Designing an antibody against a DUF1414 protein

The target was a small DUF1414 domain-containing protein from Pseudoalteromonadaceae. Its site joined the N-terminal stretch, Met1 to Glu13, with Phe49 and a helical face running from Gln56 to Ala68. Every structure and binding outcome here came from computation rather than experiment.

Target sequence: MPIISKYSNQEVEQIIAELLATLKKNNASAELSLMCLGNAASIIIKDNFPKQTREQIAESFSAALKDAAK

Starting antibody Fv: VH: QVQLQQSGPGLVKPSQTLSLTCGISGDSVNSRRSAWNWLRQSPSRGLEWLGRTYFFLYWENDYAVSMKSRITINPDTSRNQFSLQLNSVTPEDTAVYYCARIASSSAFALVDYFSVWGRGTLVTVSS VL: QSVLTQPPSASGTPGQRVTISCSGSSSSFEKAEVNWYQQVPGKPPKLLIYYNNKRASGVSDRFSGSKSGTSASLAISGLQSEDEADYYCEAWDFNIEAVVFGGGTKLTVL

Predicted structure:
Amino acid sequence: MPIISKYSNQEVEQIIAELLATLKKNNASAELSLMCLGNAASIIIKDNFPKQTREQIAESFSAALKDAAK
Amino acid sequence: QVQLQQSGPGLVKPSQTLSLTCGISGDSVNSRRSAWNWLRQSPSRGLEWLGRTYFFLYWENDYAVSMKSRITINPDTSRNQFSLQLNSVTPEDTAVYYCARIASSSAFALVDYFSVWGRGTLVTVSS
Amino acid sequence: QSVLTQPPSASGTPGQRVTISCSGSSSSFEKAEVNWYQQVPGKPPKLLIYYNNKRASGVSDRFSGSKSGTSASLAISGLQSEDEADYYCEAWDFNIEAVVFGGGTKLTVL
Repeated sequence: MPIISKYSNQEVEQIIAELLATLKKNNASAELSLMCLGNAASIIIKDNFPKQTREQIAESFSAALKDAAK
Repeated sequence: QVQLQQSGPGLVKPSQTLSLTCGISGDSVNSRRSAWNWLRQSPSRGLEWLGRTYFFLYWENDYAVSMKSRITINPDTSRNQFSLQLNSVTPEDTAVYYCARIASSSAFALVDYFSVWGRGTLVTVSS
Repeated sequence: QSVLTQPPSASGTPGQRVTISCSGSSSSFEKAEVNWYQQVPGKPPKLLIYYNNKRASGVSDRFSGSKSGTSASLAISGLQSEDEADYYCEAWDFNIEAVVFGGGTKLTVL
């Protein structure tokens, strides 16, 4: 989600915590964790955006991730 | 430091279109850390959010339901500004209009707060 | 009618502590983060508190915020004459999908 509070912070934080807890429960390394999250993101993009826009959506998401991970 | 510079006419006749522009310095209108808002303030209605435009995966607009049929907010990346058009105005649209920036520390931040405001433009709707 | 309810006025004497309340009538407010703004006459609003209780850069530690369920509060300790202003709370309303403001509280320093 962008900076817009369309979603409650509590709900988003809970979902994030559950995602991270699942990775921790399975003892996923950083590499495995990012592999899984990357594949999940790819599936979401493919399921929700037309083929002709997917590259632009993926580029935009990657740019946002680079900014957030600084 | 981010600064917002408003421009536009202060007098508009009923049934016409109110048009305002907000120039941005110190940030980019297409920044993923920012959303660009229009608000207004009048004695009868207080502070009122009209809508916003922002770029995350693509350009998005959110408009207050009461304004949705009459409002358009557009970014202009070449001039680094954003605009407000409010159609079919009546004297009830008389107010001080503000542009304002929502900002966060991250492209994935979830909090809204208006960190920088323009100085305001009094727009009077009168014949 | 304002979605967020604030008292229309508040007052105190220099050195005192004053609180200003903000309440919402819906389950949306319970989930929302509340921001607070100060407005001096003739100027745009200025951010004081964001995310319920975090102070904006350059804001005195005399200002503090809190939120509990259906109510949020702005507190001003060590009241000073320059604190005389209008104060607004603000939050996202998840039901109408819009930013909403309180009606404002005019603070008078006696």

Residues are numbered sequentially along each chain. Antibody residues are marked heavy-chain or light-chain, and unmarked residues belong to the target. At the start, heavy-chain CDR-H2 and CDR-H3 touched both the N-terminus and the helical face, while the light chain lay along Ser5 to Glu13.

Trial 1, heavy-chain Arg32Gln/Ala109Lys/Leu110Ile, was predicted to strengthen binding. In CDR-H1, the arginine had rested on Ala64, whereas the glutamine packed on Ser60 and hydrogen-bonded to its backbone, a natural role for an amide. In CDR-H3, the isoleucine kept the leucine's contact with Val12, and the lysine, like the alanine, only brushed the N-terminus. No single change could be credited, and all three entered the running best.

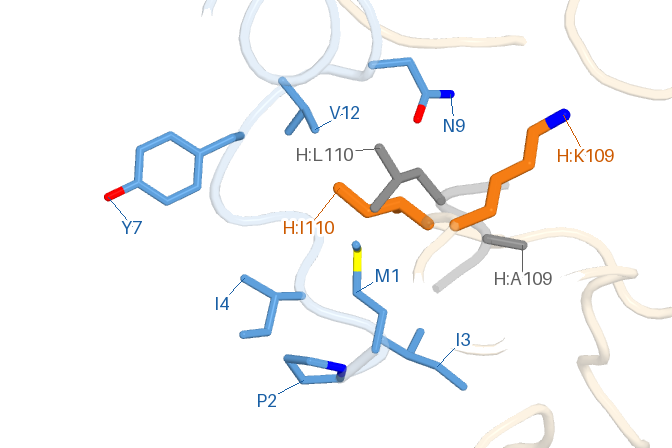
Heavy-chain Leu110Ile and Ala109Lys near target Met1 to Ile4, Tyr7, Asn9 and Val12, with old side chains gray, new ones orange and the target blue. Each close-up shows one of several predicted models, with close polar atoms joined by dashes; the discussion ignores those that don't recur across predictions.

Trial 2, heavy-chain Ser34Met, ranked far worse. The serine had grazed Ile3, and the methionine made no steady target contact. Salt bridges to Lys6 appeared elsewhere, so the contacts did not explain the drop. Perhaps CDR-H1 had little room for a longer side chain.

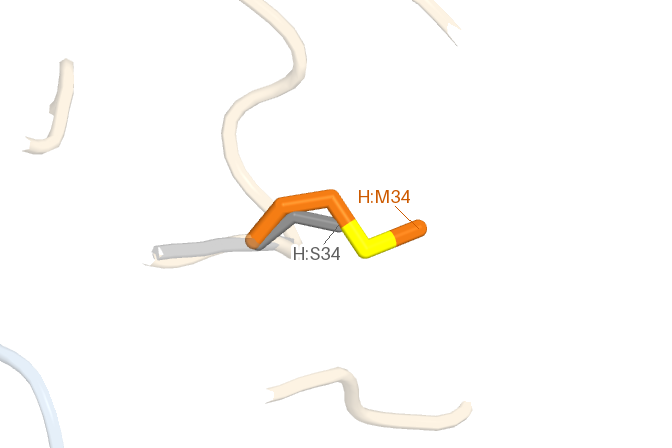
Heavy-chain Ser34Met, with no target residue near enough to draw.

With light-chain Trp92Phe in trial 3, predicted binding was about the same. This CDR-L3 tryptophan had hydrogen-bonded to the Ser5 backbone. Phenylalanine, lacking a donor, packed on Ser5 instead, which suggested that aromatic contact could stand in for the bond. The tryptophan stayed.

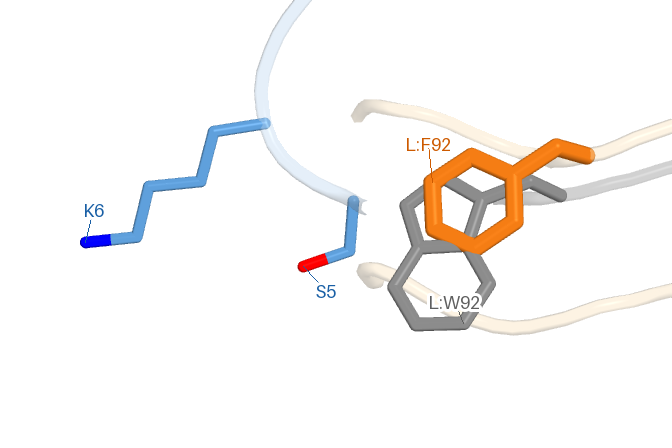
Light-chain Trp92Phe beside target Ser5 and Lys6.

Trial 4 introduced heavy-chain Ile102Trp/Phe108Leu/Phe114Leu in CDR-H3 and ranked far better. The phenylalanine at heavy-chain 108 had reached Met1, Phe61, Ala64, Leu65 and Ala68, while the leucine covered only the alanines. Heavy-chain 102 still just skimmed Ile3, and heavy-chain 114 still lacked steady contact. Elsewhere, heavy-chain Glu60 and Asp62 formed salt bridges with Lys6, and heavy-chain Ile110 gained Pro2. The loop may have settled better, though no change was isolated. This became the running best.

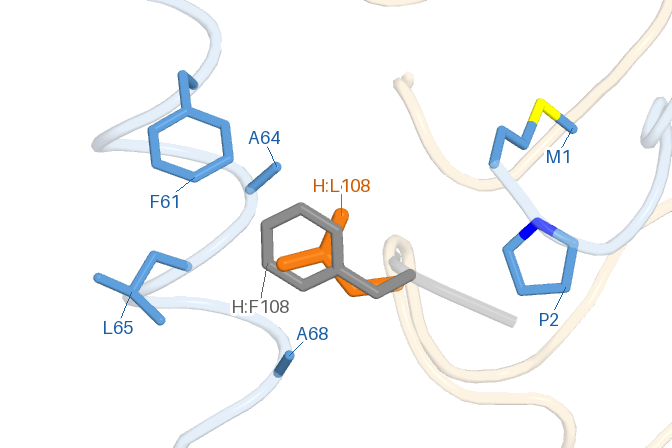
Heavy-chain Phe108Leu with target Met1, Pro2, Phe61, Ala64, Leu65 and Ala68.

In trial 5, heavy-chain Ser104Trp/Ile110Gln with light-chain Glu33Asn was predicted to weaken binding. The tryptophan reached Met1, where the serine had only grazed Ile3. The glutamine touched Ile4 but gave up the isoleucine's packing on Pro2, Asn9, Val12 and Glu13. The asparagine kept a hydrogen bond to Asn9 without the glutamate's packing on Ser8 and Asn9. The pose shifted, possibly because a polar amide suited the surface around Pro2 and Val12 poorly.

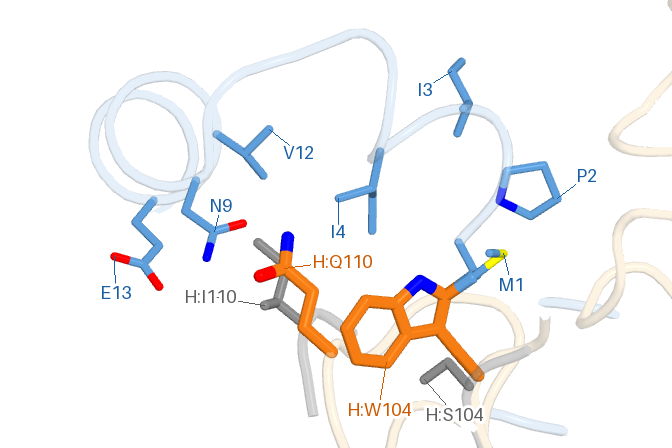
Heavy-chain Ile110Gln and Ser104Trp near target Met1 to Ile4, Asn9, Val12 and Glu13.

Trial 6 combined heavy-chain Leu57Ser with light-chain Glu33Gln/Tyr51Arg and was computed to be highly unfavorable. The leucine had packed on Ser60 and Phe61, the glutamate had engaged Ser8 and Asn9, and the tyrosine had lain at the fringe. The variant could not be placed reliably, so its contacts were unknown. Losing the leucine's nonpolar bulk was one plausible cause.

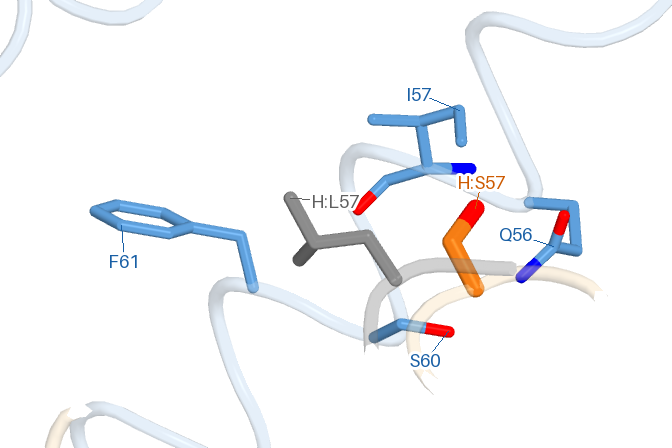
Heavy-chain Leu57Ser, laid onto the earlier pose, with target Gln56, Ile57, Ser60 and Phe61.

Heavy-chain Leu108Lys, trial 7, was predicted to diminish binding sharply. The leucine had covered Ala64 and Ala68, but the lysine only brushed Glu13 in a shifted pose, and neighboring heavy-chain Ala107 lost Ala64. Alanine side chains offer nothing to compensate a buried charge, which probably explained the result.

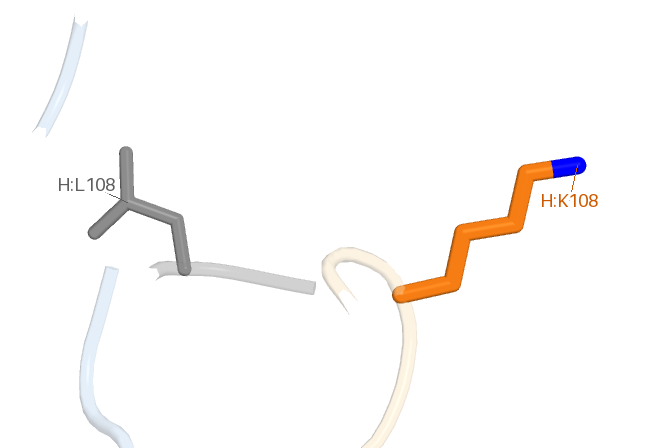
Heavy-chain Leu108Lys, with the old binder laid onto the new pose and no target residue near enough to draw.

Trial 8, heavy-chain Tyr58Ser/Ala107Leu/Leu108Trp, ranked much worse. The tyrosine had packed on Phe49 and Ile57, the alanine on Ala64 and Asp67, and the leucine on Ala64 and Ala68. No dependable pose emerged. Removing an aromatic contact, crowding the helix, or both could have been responsible.

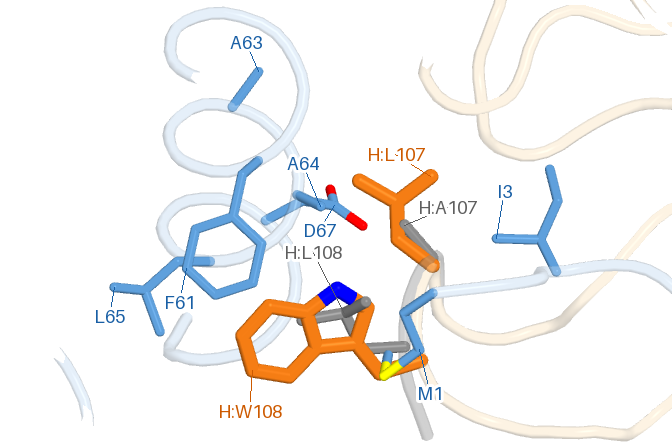
Heavy-chain Leu108Trp and Ala107Leu near target Met1, Ile3, Phe61, Ala63 to Leu65 and Asp67.

For trial 9, heavy-chain Ser34Glu/Arg52Lys/Tyr113Gln, the prediction was much weaker binding. The lysine traded the arginine's packing on Ile4 for hydrogen bonds to Ser5 and the backbone of Pro2 and Ile3. The glutamine lost the tyrosine's packing on Ile3, and the glutamate, like the serine, remained marginal. The new hydrogen bonds apparently could not offset the lost packing or another replacement of heavy-chain Ser34.

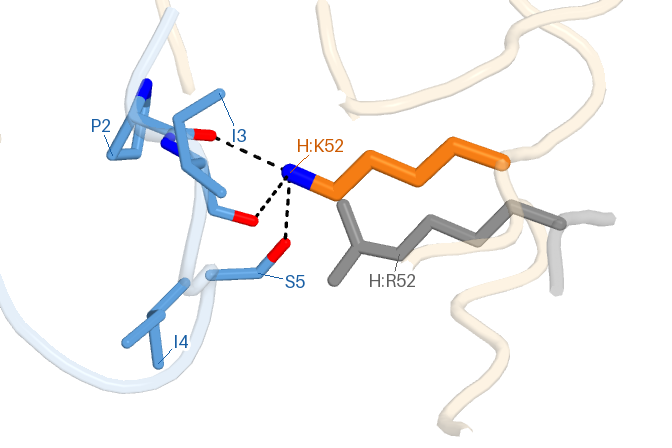
Heavy-chain Arg52Lys beside target Pro2, Ile3, Ile4 and Ser5.

Trial 10 paired heavy-chain Ser34Asp/Ser104Asp with light-chain Phe94Tyr and ranked far worse. Like the serines, neither aspartate made substantial contact. The tyrosine kept the phenylalanine's packing on Lys6 and Tyr7 but lost Ser8, and the salt bridge from heavy-chain Asp62 to Lys6 disappeared. Charges near the nonpolar N-terminal residues may have been costly, although the changes could not be separated.

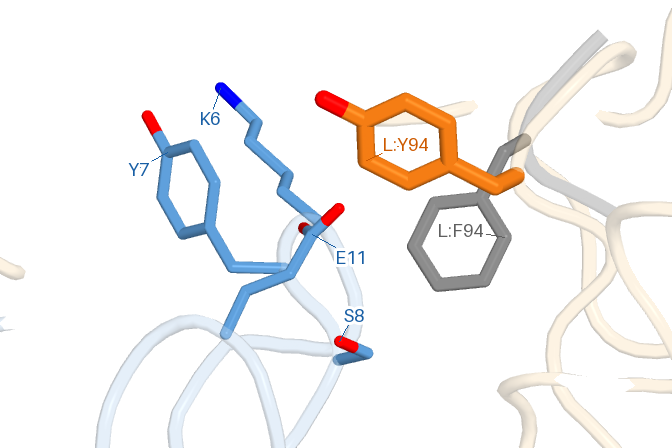
Light-chain Phe94Tyr with target Lys6, Tyr7, Ser8 and Glu11.

In trial 11, heavy-chain Trp102Ile/Leu108Phe/Asp112Ser was computed to be unfavorable. The restored phenylalanine added Phe61 and Leu65 to the leucine's contacts, but the pose shifted, and heavy-chain Arg52, Phe56 and Tyr58 lost Ile4, Met1 and Ile57, respectively. The isoleucine lost the tryptophan's faint touch on Ile3, and heavy-chain 112 had no steady contact before or after. Extra packing at one position seemed to come at a cost to CDR-H2.

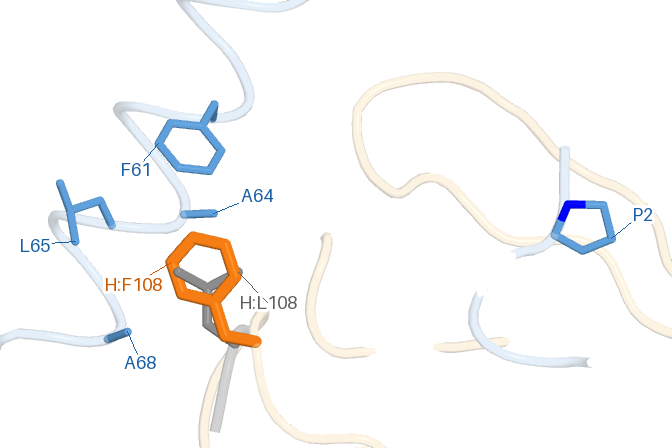
Heavy-chain Leu108Phe with target Pro2, Phe61, Ala64, Leu65 and Ala68.

Trial 12, heavy-chain Tyr113Trp, was predicted to boost binding. Both rings packed on Ile3 from CDR-H3, and light-chain Lys31 regained contact with Ser8. The broader indole probably covered the isoleucine better, consistent with glutamine losing that contact in trial 9. The tryptophan joined the running best.

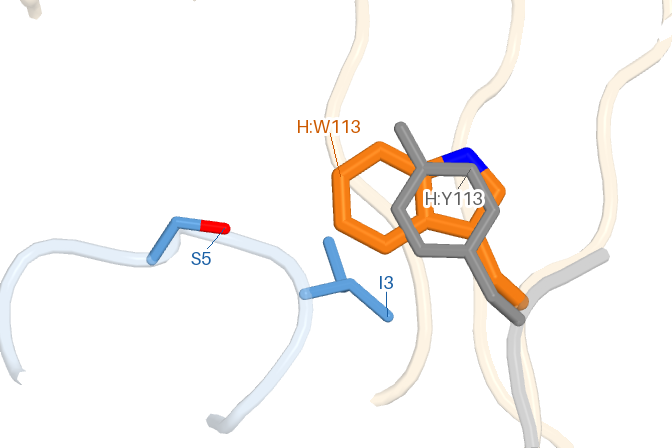
Heavy-chain Tyr113Trp beside target Ile3 and Ser5.

Light-chain Tyr51Ile ranked worse in trial 13. This CDR-L2 tyrosine had lightly touched Pro2, Ile3 and Asn9, while the isoleucine grazed only Asn9. Heavy-chain Tyr54 and Phe56 lost Met1, and heavy-chain Arg52 lost its hydrogen bond to the Ile4 backbone. The ring may therefore have helped position the target's N-terminus.

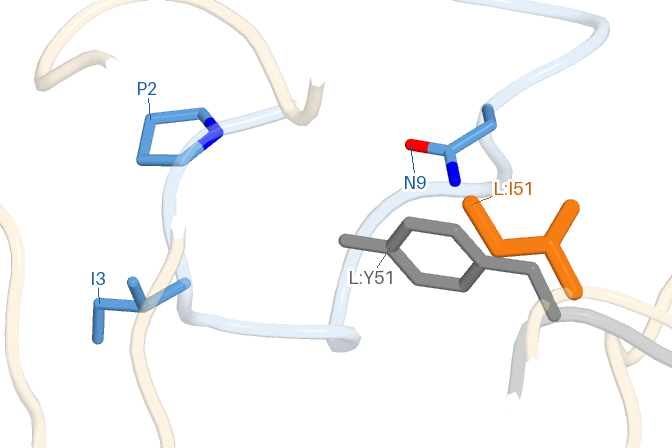
Light-chain Tyr51Ile near target Pro2, Ile3 and Asn9.

Trial 14, heavy-chain Gln32Met/Phe56Pro with light-chain Tyr51Ala, was predicted to weaken binding greatly. The methionine packed on Ser60 and Ala64 but could not make the glutamine's hydrogen bond. The proline lost the phenylalanine's contact with Met1 and may have distorted CDR-H2, while the alanine lost the tyrosine's light contacts. Any of these could have contributed.

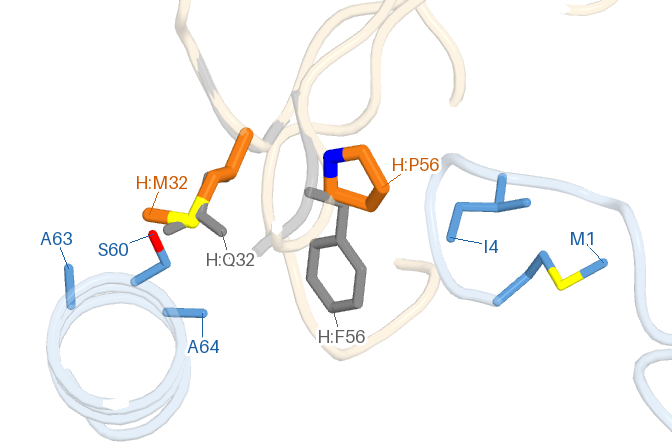
Heavy-chain Gln32Met and Phe56Pro near target Met1, Ile4, Ser60, Ala63 and Ala64.

Heavy-chain Lys109Met, in trial 15, left the ranking essentially unchanged. The lysine had by now packed on Ala68 and hydrogen-bonded to its backbone, whereas the methionine only skimmed Pro2 and Ala68. Those lysine contacts seemed to add little, but the lysine was kept.

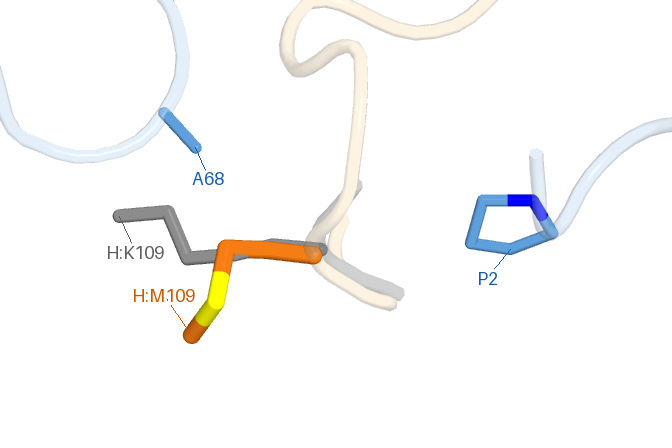
Heavy-chain Lys109Met with target Pro2 and Ala68.

Trial 16, heavy-chain Leu108Ile, was computed to be about neutral. Both isomers packed on Ala64 and Ala68, although with isoleucine, heavy-chain Ala107 lost Ala64 and its hydrogen bond to Asp67. Similar size and hydrophobicity apparently mattered more than branching. The leucine remained.

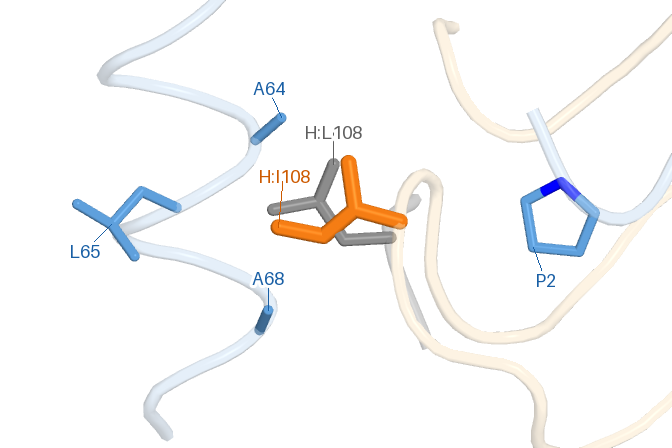
Heavy-chain Leu108Ile with target Pro2, Ala64, Leu65 and Ala68.

The best design overall came from trial 12. It carried heavy-chain Arg32Gln/Ile102Trp/Phe108Leu/Ala109Lys/Leu110Ile/Tyr113Trp/Phe114Leu with the original light chain, ranked far better than the start, and had a confidently predicted interface.

Final sequence: VH: QVQLQQSGPGLVKPSQTLSLTCGISGDSVNSQRSAWNWLRQSPSRGLEWLGRTYFFLYWENDYAVSMKSRITINPDTSRNQFSLQLNSVTPEDTAVYYCARWASSSALKIVDWLSVWGRGTLVTVSS VL: QSVLTQPPSASGTPGQRVTISCSGSSSSFEKAEVNWYQQVPGKPPKLLIYYNNKRASGVSDRFSGSKSGTSASLAISGLQSEDEADYYCEAWDFNIEAVVFGGGTKLTVL

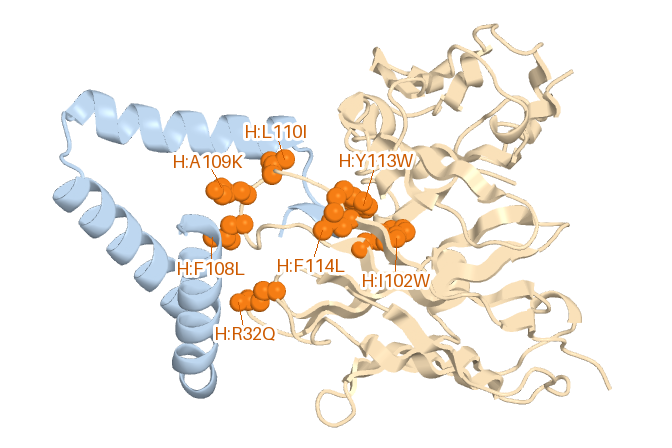
The whole final complex, with the target pale blue, the binder pale orange and side chains that differ from the start as orange spheres.

For this target, the predictions favored nonpolar cover on both parts of the site. Single changes supported tryptophan at heavy-chain 113 against Ile3, leucine or isoleucine at heavy-chain 108 against Ala64 and Ala68, tyrosine at light-chain 51 and serine at heavy-chain 34. Combined changes pointed less firmly to heavy-chain Ile110 on Pro2 and Val12, heavy-chain Phe56, Leu57 and Tyr58 on Met1, Phe61 and Phe49, and heavy-chain Gln32 at Ser60. The final model also paired heavy-chain Glu60 and Asp62 with Lys6, and heavy-chain Arg33 with Asp67. Light-chain 92 tolerated phenylalanine, and heavy-chain 109 tolerated methionine. The predictions argued against lysine at heavy-chain 108, larger or acidic residues at heavy-chain 34, and trading nonpolar packing for polar side chains.